# A minibinder against replication factor A protein 3

The binder covers a largely hydrophobic surface of replication factor A protein 3 from Agaricomycetes, formed by a helix near the C-terminus, the tail beyond it and neighbouring strands. Structures and outcomes here are computed, and no binding has been measured.

Target sequence: MSDNLSTRVNSHRLPNFIGRVVRLVGKTLKIEGKIATLEASDQGQVKVVLPEGQSLKGTFNEILGRVIDDTTIELMVGIDLGSNLDMQLVDDMVELTFKRRFKNMFS

Starting binder, 77 residues: MKKEPFKMTEEQREIAEELISRLRELRERVIENESLSPEIKKMYIKRLKQIFFAVFSEEQVESNEELREAFEELFSV

The two are predicted to dock like this:
Amino acid sequence: MSDNLSTRVNSHRLPNFIGRVVRLVGKTLKIEGKIATLEASDQGQVKVVLPEGQSLKGTFNEILGRVIDDTTIELMVGIDLGSNLDMQLVDDMVELTFKRRFKNMFS
Amino acid sequence: MKKEPFKMTEEQREIAEELISRLRELRERVIENESLSPEIKKMYIKRLKQIFFAVFSEEQVESNEELREAFEELFSV
């Protein structure tokens, strides 16, 4: 199974991906109806629209979904990452993939 | 047809070494984090490998000794 089909992002980068499928790691803060509020690795809040009958099971979850506005992702797949993550590590990994210094340097 | 070995300019080598150093630091943080389960540690190591291959192709790694050695240091199981 390949995780390379969609870009990994944090909250402040969501506006750049409207309409695209992304992967985002977040801590679930609350679920109200069909909207989960998550705190992303850069501490920003992200709303996740849950399909009918679905919920996020973990404290920390990886969200695969389509970005529908600056702060909202429509869930396609949620992955339970358990109760304890190093979110600074997550954010450092996300930001490393966006460094222009490393992009296309061998094309 | 025989493929040419991948060669890096001095500037490209410096950039590659910087990336590899950052991946090594992140790998150490994953391994040293006692609060992460072994399964989660394996997942993050896999994601570091994916970052590596977003920059280098498998062919480049196979044909360049410096990249091959770095890859084995970072991701050999």

The binder's first helix runs along the target's L89, L96 and F102, and its second crosses L81 and M93. Several binder side chains surround the target's F106. Each candidate is compared with the working design, the best so far, and mutations always refer to the binder.

## 1. I15M and V55I

This pair is expected to hurt. M15 keeps its contacts with the target's R101, F102 and M105 and adds F106, while I55 adds F102. However, the binder's L36 and M43 lose the target's L85 and L81, so extra bulk at one end may unsettle the other.

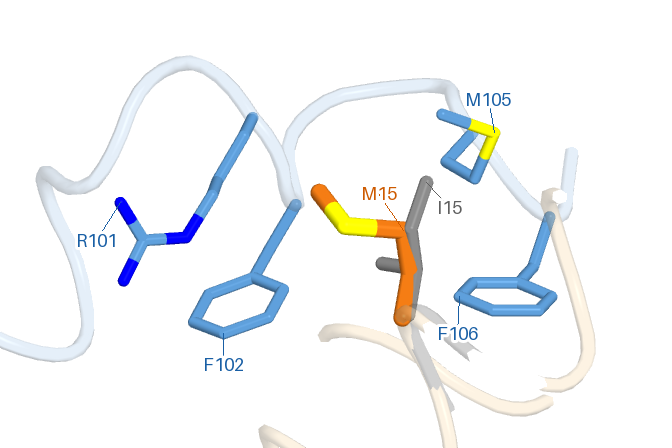
I15M beside the target's R101, F102, M105 and F106, with the old side chain gray, the new one orange and target residues blue. The close-ups each come from a single predicted structure, whose polar contacts are dashed; only those that persist from model to model count as bonds in the text.

## 2. Q12L, L19I and K46Y

Predicted affinity decreases sharply. Leucine cannot make the hydrogen bond from Q12 to the target's M105 backbone, and I19 loses the hold that L19 has on the target's L96 and F102. Position 46 makes no lasting contact either way, making the first-helix changes the likelier cause.

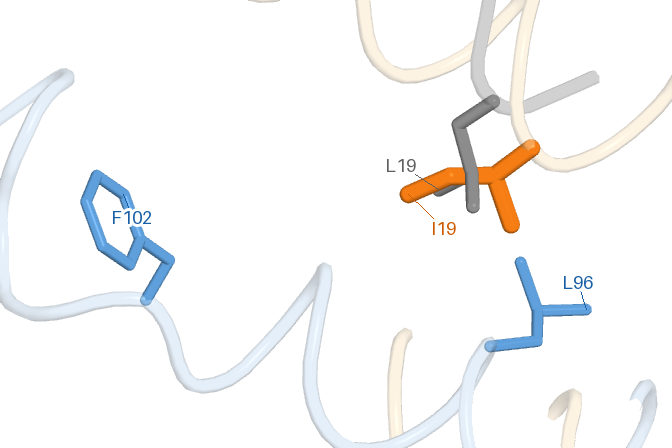
L19I with the target's L96 and F102.

## 3. E18V and S35H

The candidate is expected to be a weaker binder. Valine gives up a salt bridge to the target's R101 and hardly reaches F102. Histidine loses the serine's hydrogen bond to the target's N84. Either polar loss could matter.

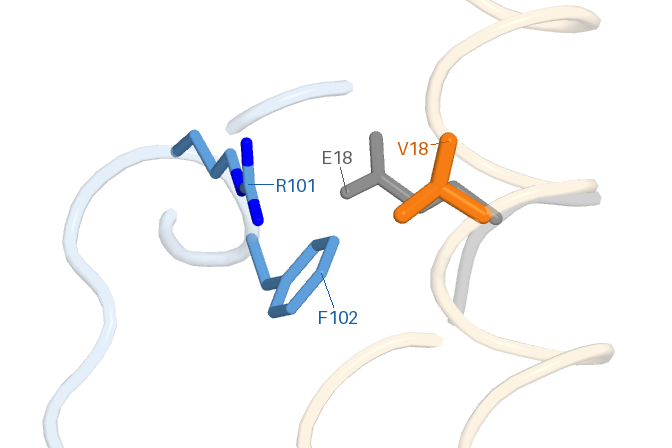
E18V with the target's R101 and F102.

## 4. L19K and Q50R

Together these are predicted to be very harmful. K19 hydrogen-bonds to the backbone of the target's L96 and K99, but leaves F102 and brings charge into a hydrophobic patch. R50 sits near the target's R8 and R23, where repulsion is plausible.

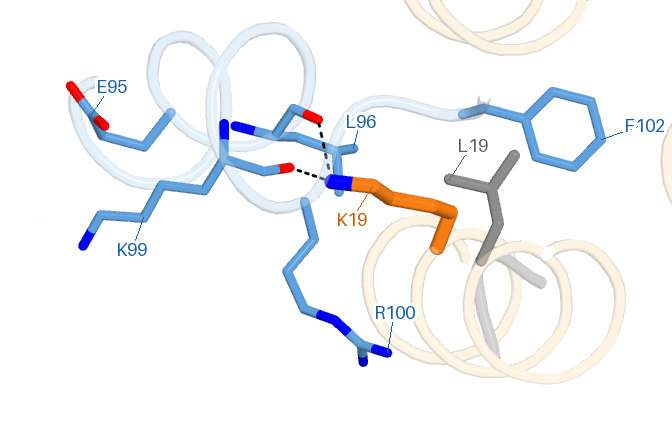
L19K among the target's L96, K99, R100 and F102.

## 5. F6L and L23F

A much weaker binder is expected. L6 still touches the target's F106 and F23 still touches L96, but the binder's E18 and L19 lose packing contacts. The larger ring at 23 may displace the first helix, although the smaller residue at 6 could also contribute.

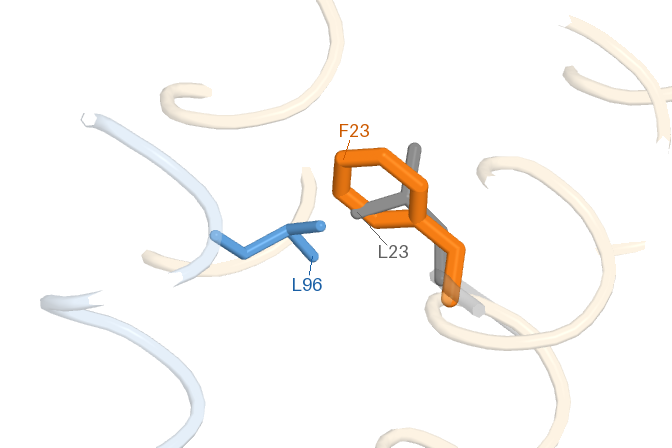
L23F beside the target's L96.

## 6. A16E, L26M and R47D

These mutations are expected to hurt badly. M26 extends from the target's L89 to D92, M93 and L96, while D47 swaps a salt bridge with the target's E62 for one with R8, ending up near E62's like charge. E16 loses the target's F106, as do the binder's F6 and Q12, suggesting that glutamate disrupts this cluster.

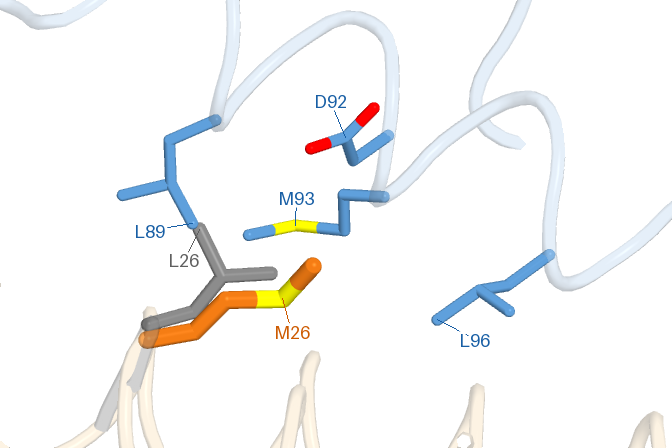
L26M with the target's L89, D92, M93 and L96, the old binder laid onto the new pose.

## 7. I40M and R47T

Predicted affinity decreases. M40 touches the target's L81, as isoleucine does. The short T47 loses the salt bridge to the target's E62 and only grazes R8, which may leave this patch poorly covered.

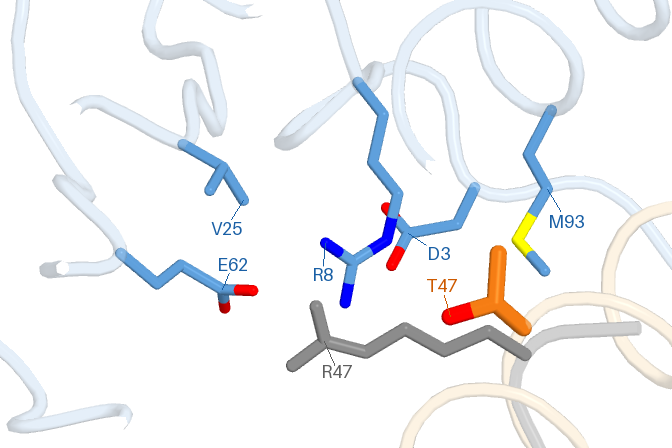
R47T near the target's R8, E62 and M93.

## 8. E18Y, S35L and L48R

This combination is predicted to be very harmful, and its placement on the target is too uncertain to read new contacts. It removes side chains that bond to the target's R101 and N84, and puts a charge where L48 rests on the target's M93. Any of these could be responsible.

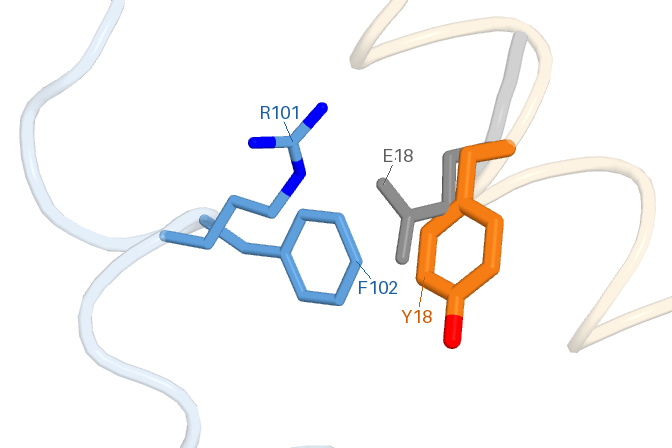
E18Y near the target's R101 and F102, the variant laid onto the earlier design's pose.

## 9. I15V and Y44L

This pair is expected to help, and the candidate becomes the working design. V15 keeps the target's R101, F102 and M105 and adds F106. L44 retains the target's M93 but gives up the tyrosine's contacts with L85 and V90. The binder's R47 now reaches M93 too, so smaller side chains may let the helices settle closer.

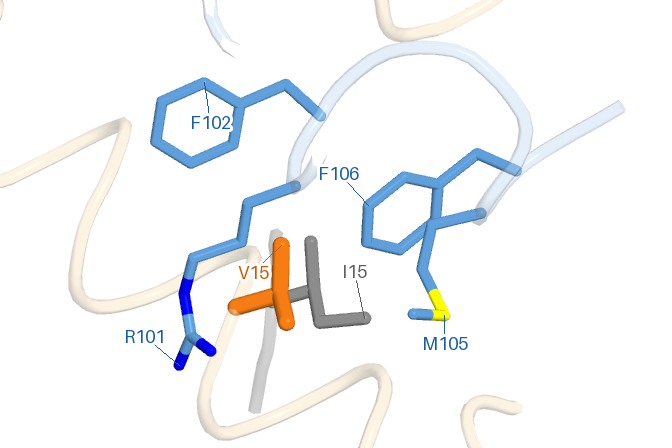
I15V with the target's R101, F102, M105 and F106.

## 10. V55M and Q60H

The pair is predicted to be harmless but brings no gain, so it is left behind. M55 trades the target's F106 for T97 and F102. H60 keeps a hydrogen bond to the F106 backbone while losing the packing contact. Gains and losses may cancel.

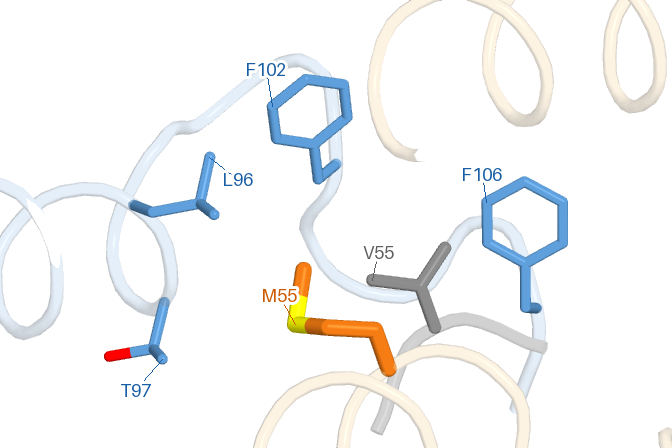
V55M among the target's L96, T97, F102 and F106.

## 11. F6L, Q12F and I40M

Predicted affinity decreases steeply. F12 touches the target's M105 but cannot hydrogen-bond to its backbone, and binder positions 6, 8, 12, 15 and 16 all lose the target's F106. M40 adds the target's L85, which apparently cannot offset the dismantled cluster.

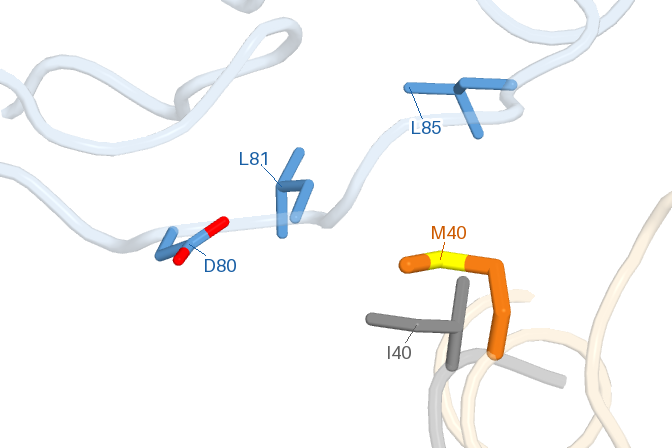
I40M with the target's D80, L81 and L85.

## 12. V15I and Q50E

Predicted affinity stays about level, and the working design stands. I15 touches the same target residues as valine, and E50 gains a salt bridge to the target's R8. Restoring isoleucine at little apparent cost hints that Y44L matters more in candidate 9, though Q50E could mask a loss.

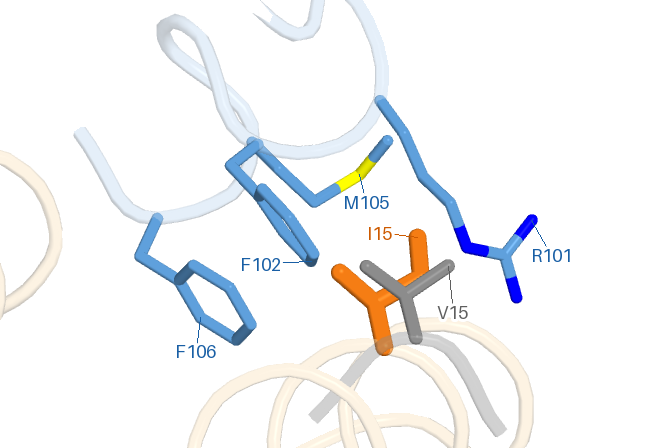
V15I with the target's R101, F102, M105 and F106.

## 13. Q12V, L44A and L48K

The result is expected to be a far weaker binder, with no reliable placement on the target. Valine cannot supply the glutamine's hydrogen bond to the target's M105. Alanine shortens one leucine lying against the target's M93, and lysine replaces another with a charge. Their separate effects are unknown.

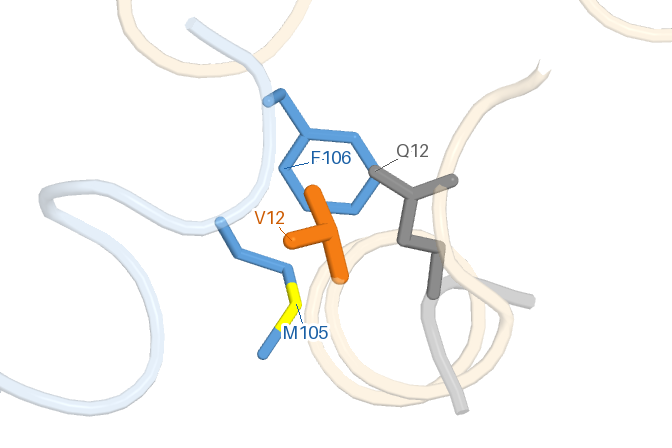
Q12V near the target's M105 and F106, the variant laid onto the earlier design's pose.

## 14. E11F, E18Q and L19Y

These mutations are predicted to be roughly neutral and are not carried forward. F11 still touches the target's M105, Q18 replaces the salt bridge to R101 with a hydrogen bond, and Y19 preserves contact with L96 and F102. Unlike isoleucine and lysine at 19, tyrosine keeps both hydrophobic partners, which may explain the tolerance.

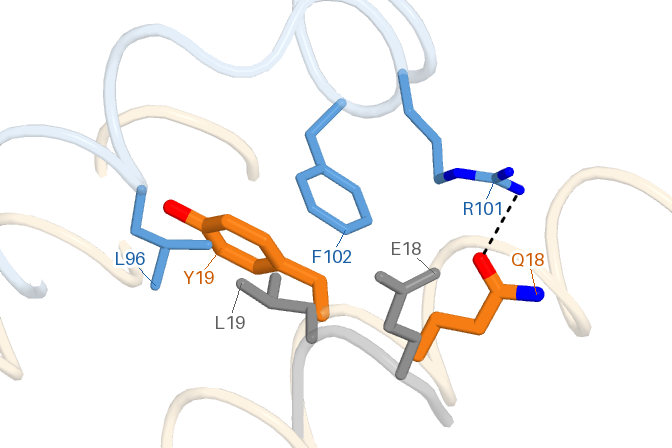
E18Q and L19Y with the target's L96, R101 and F102.

## 15. E14Q, V15F and L36K

This set is expected to hurt. F15 keeps the target's F102 and F106 but loses R101 and M105, perhaps because the ring fits poorly. K36 abandons the leucine's hydrophobic contact with the target's L85. Position 14 has little contact to lose.

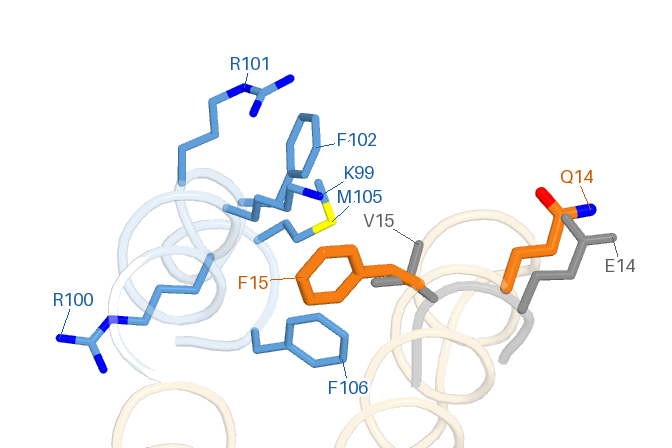
V15F and E14Q near the target's R101, F102, M105 and F106.

## 16. L36F, M43F and R47I

Predicted affinity increases, and this becomes the working design. F36 spreads from the target's L85 to D86 and L89, and F43 from L81 to V25 and E62. I47 keeps the target's R8 and M93, shedding both the salt bridge to E62 and the like charge beside R8. Broader nonpolar coverage probably outweighs the lost bridge, though no mutation is tested alone.

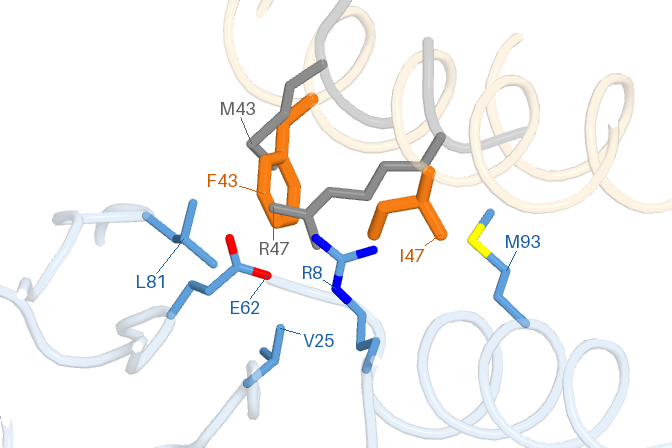
R47I and M43F with the target's R8, V25, E62, L81 and M93.

## 17. E4P and Q50E

Little change in affinity is predicted, so neither mutation is kept. Position 4 stays clear of the target. E50 exchanges hydrogen bonds to the target's N4 and R8 for a salt bridge to R8, but also approaches the negative D3, plausibly an even trade.

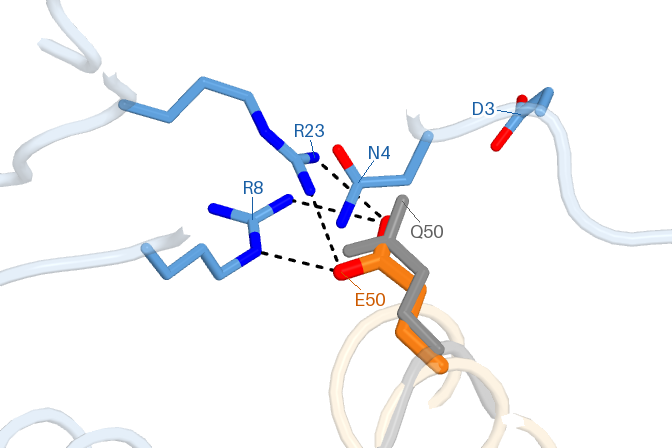
Q50E with the target's D3, N4, R8 and R23.

## What this target wants from a binder

The best design is candidate 16, carrying I15V, L36F, M43F, Y44L and R47I. It is expected to be a much stronger binder than the start, and its modelled interface is confident.

Final sequence: MKKEPFKMTEEQREVAEELISRLRELRERVIENESFSPEIKKFLIKILKQIFFAVFSEEQVESNEELREAFEELFSV

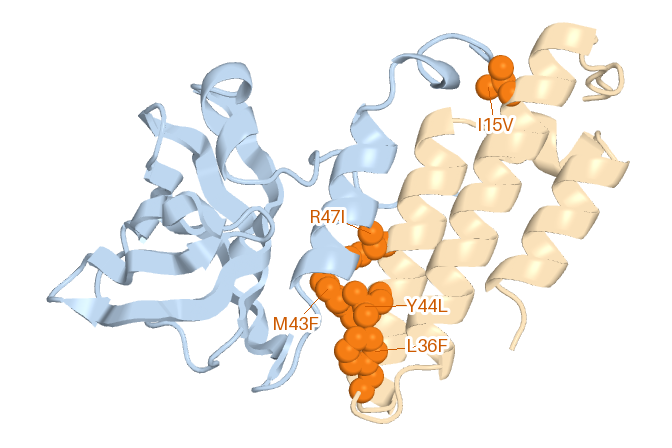
The final complex, with the target pale blue, the binder pale orange and side chains that differ from the start as orange spheres.

The predictions favor an intact cluster around the target's F102, M105 and F106. The binder supplies F6, M8, a small A16, valine or isoleucine at 15, and Q12 with its hydrogen bond to the target's backbone. Binder position 19 suits leucine or tyrosine spanning the target's L96 and F102, and position 18 suits glutamate or glutamine facing R101.

Further along, the predictions favor nonpolar coverage: leucines at binder positions 44 and 48 against the target's M93, isoleucine at 47, and phenylalanines at 36 and 43 over the target's L85 and L81. The binder's S35 retains a hydrogen bond to the target's N84.

They disfavor new charges at binder positions 16, 19, 36 and 48, arginine at 50, hydrophobic replacements for Q12, and extra bulk at 15 or 23. An added salt bridge from position 50 brings no evident gain. Every candidate combines mutations, so these preferences for single positions remain inferences.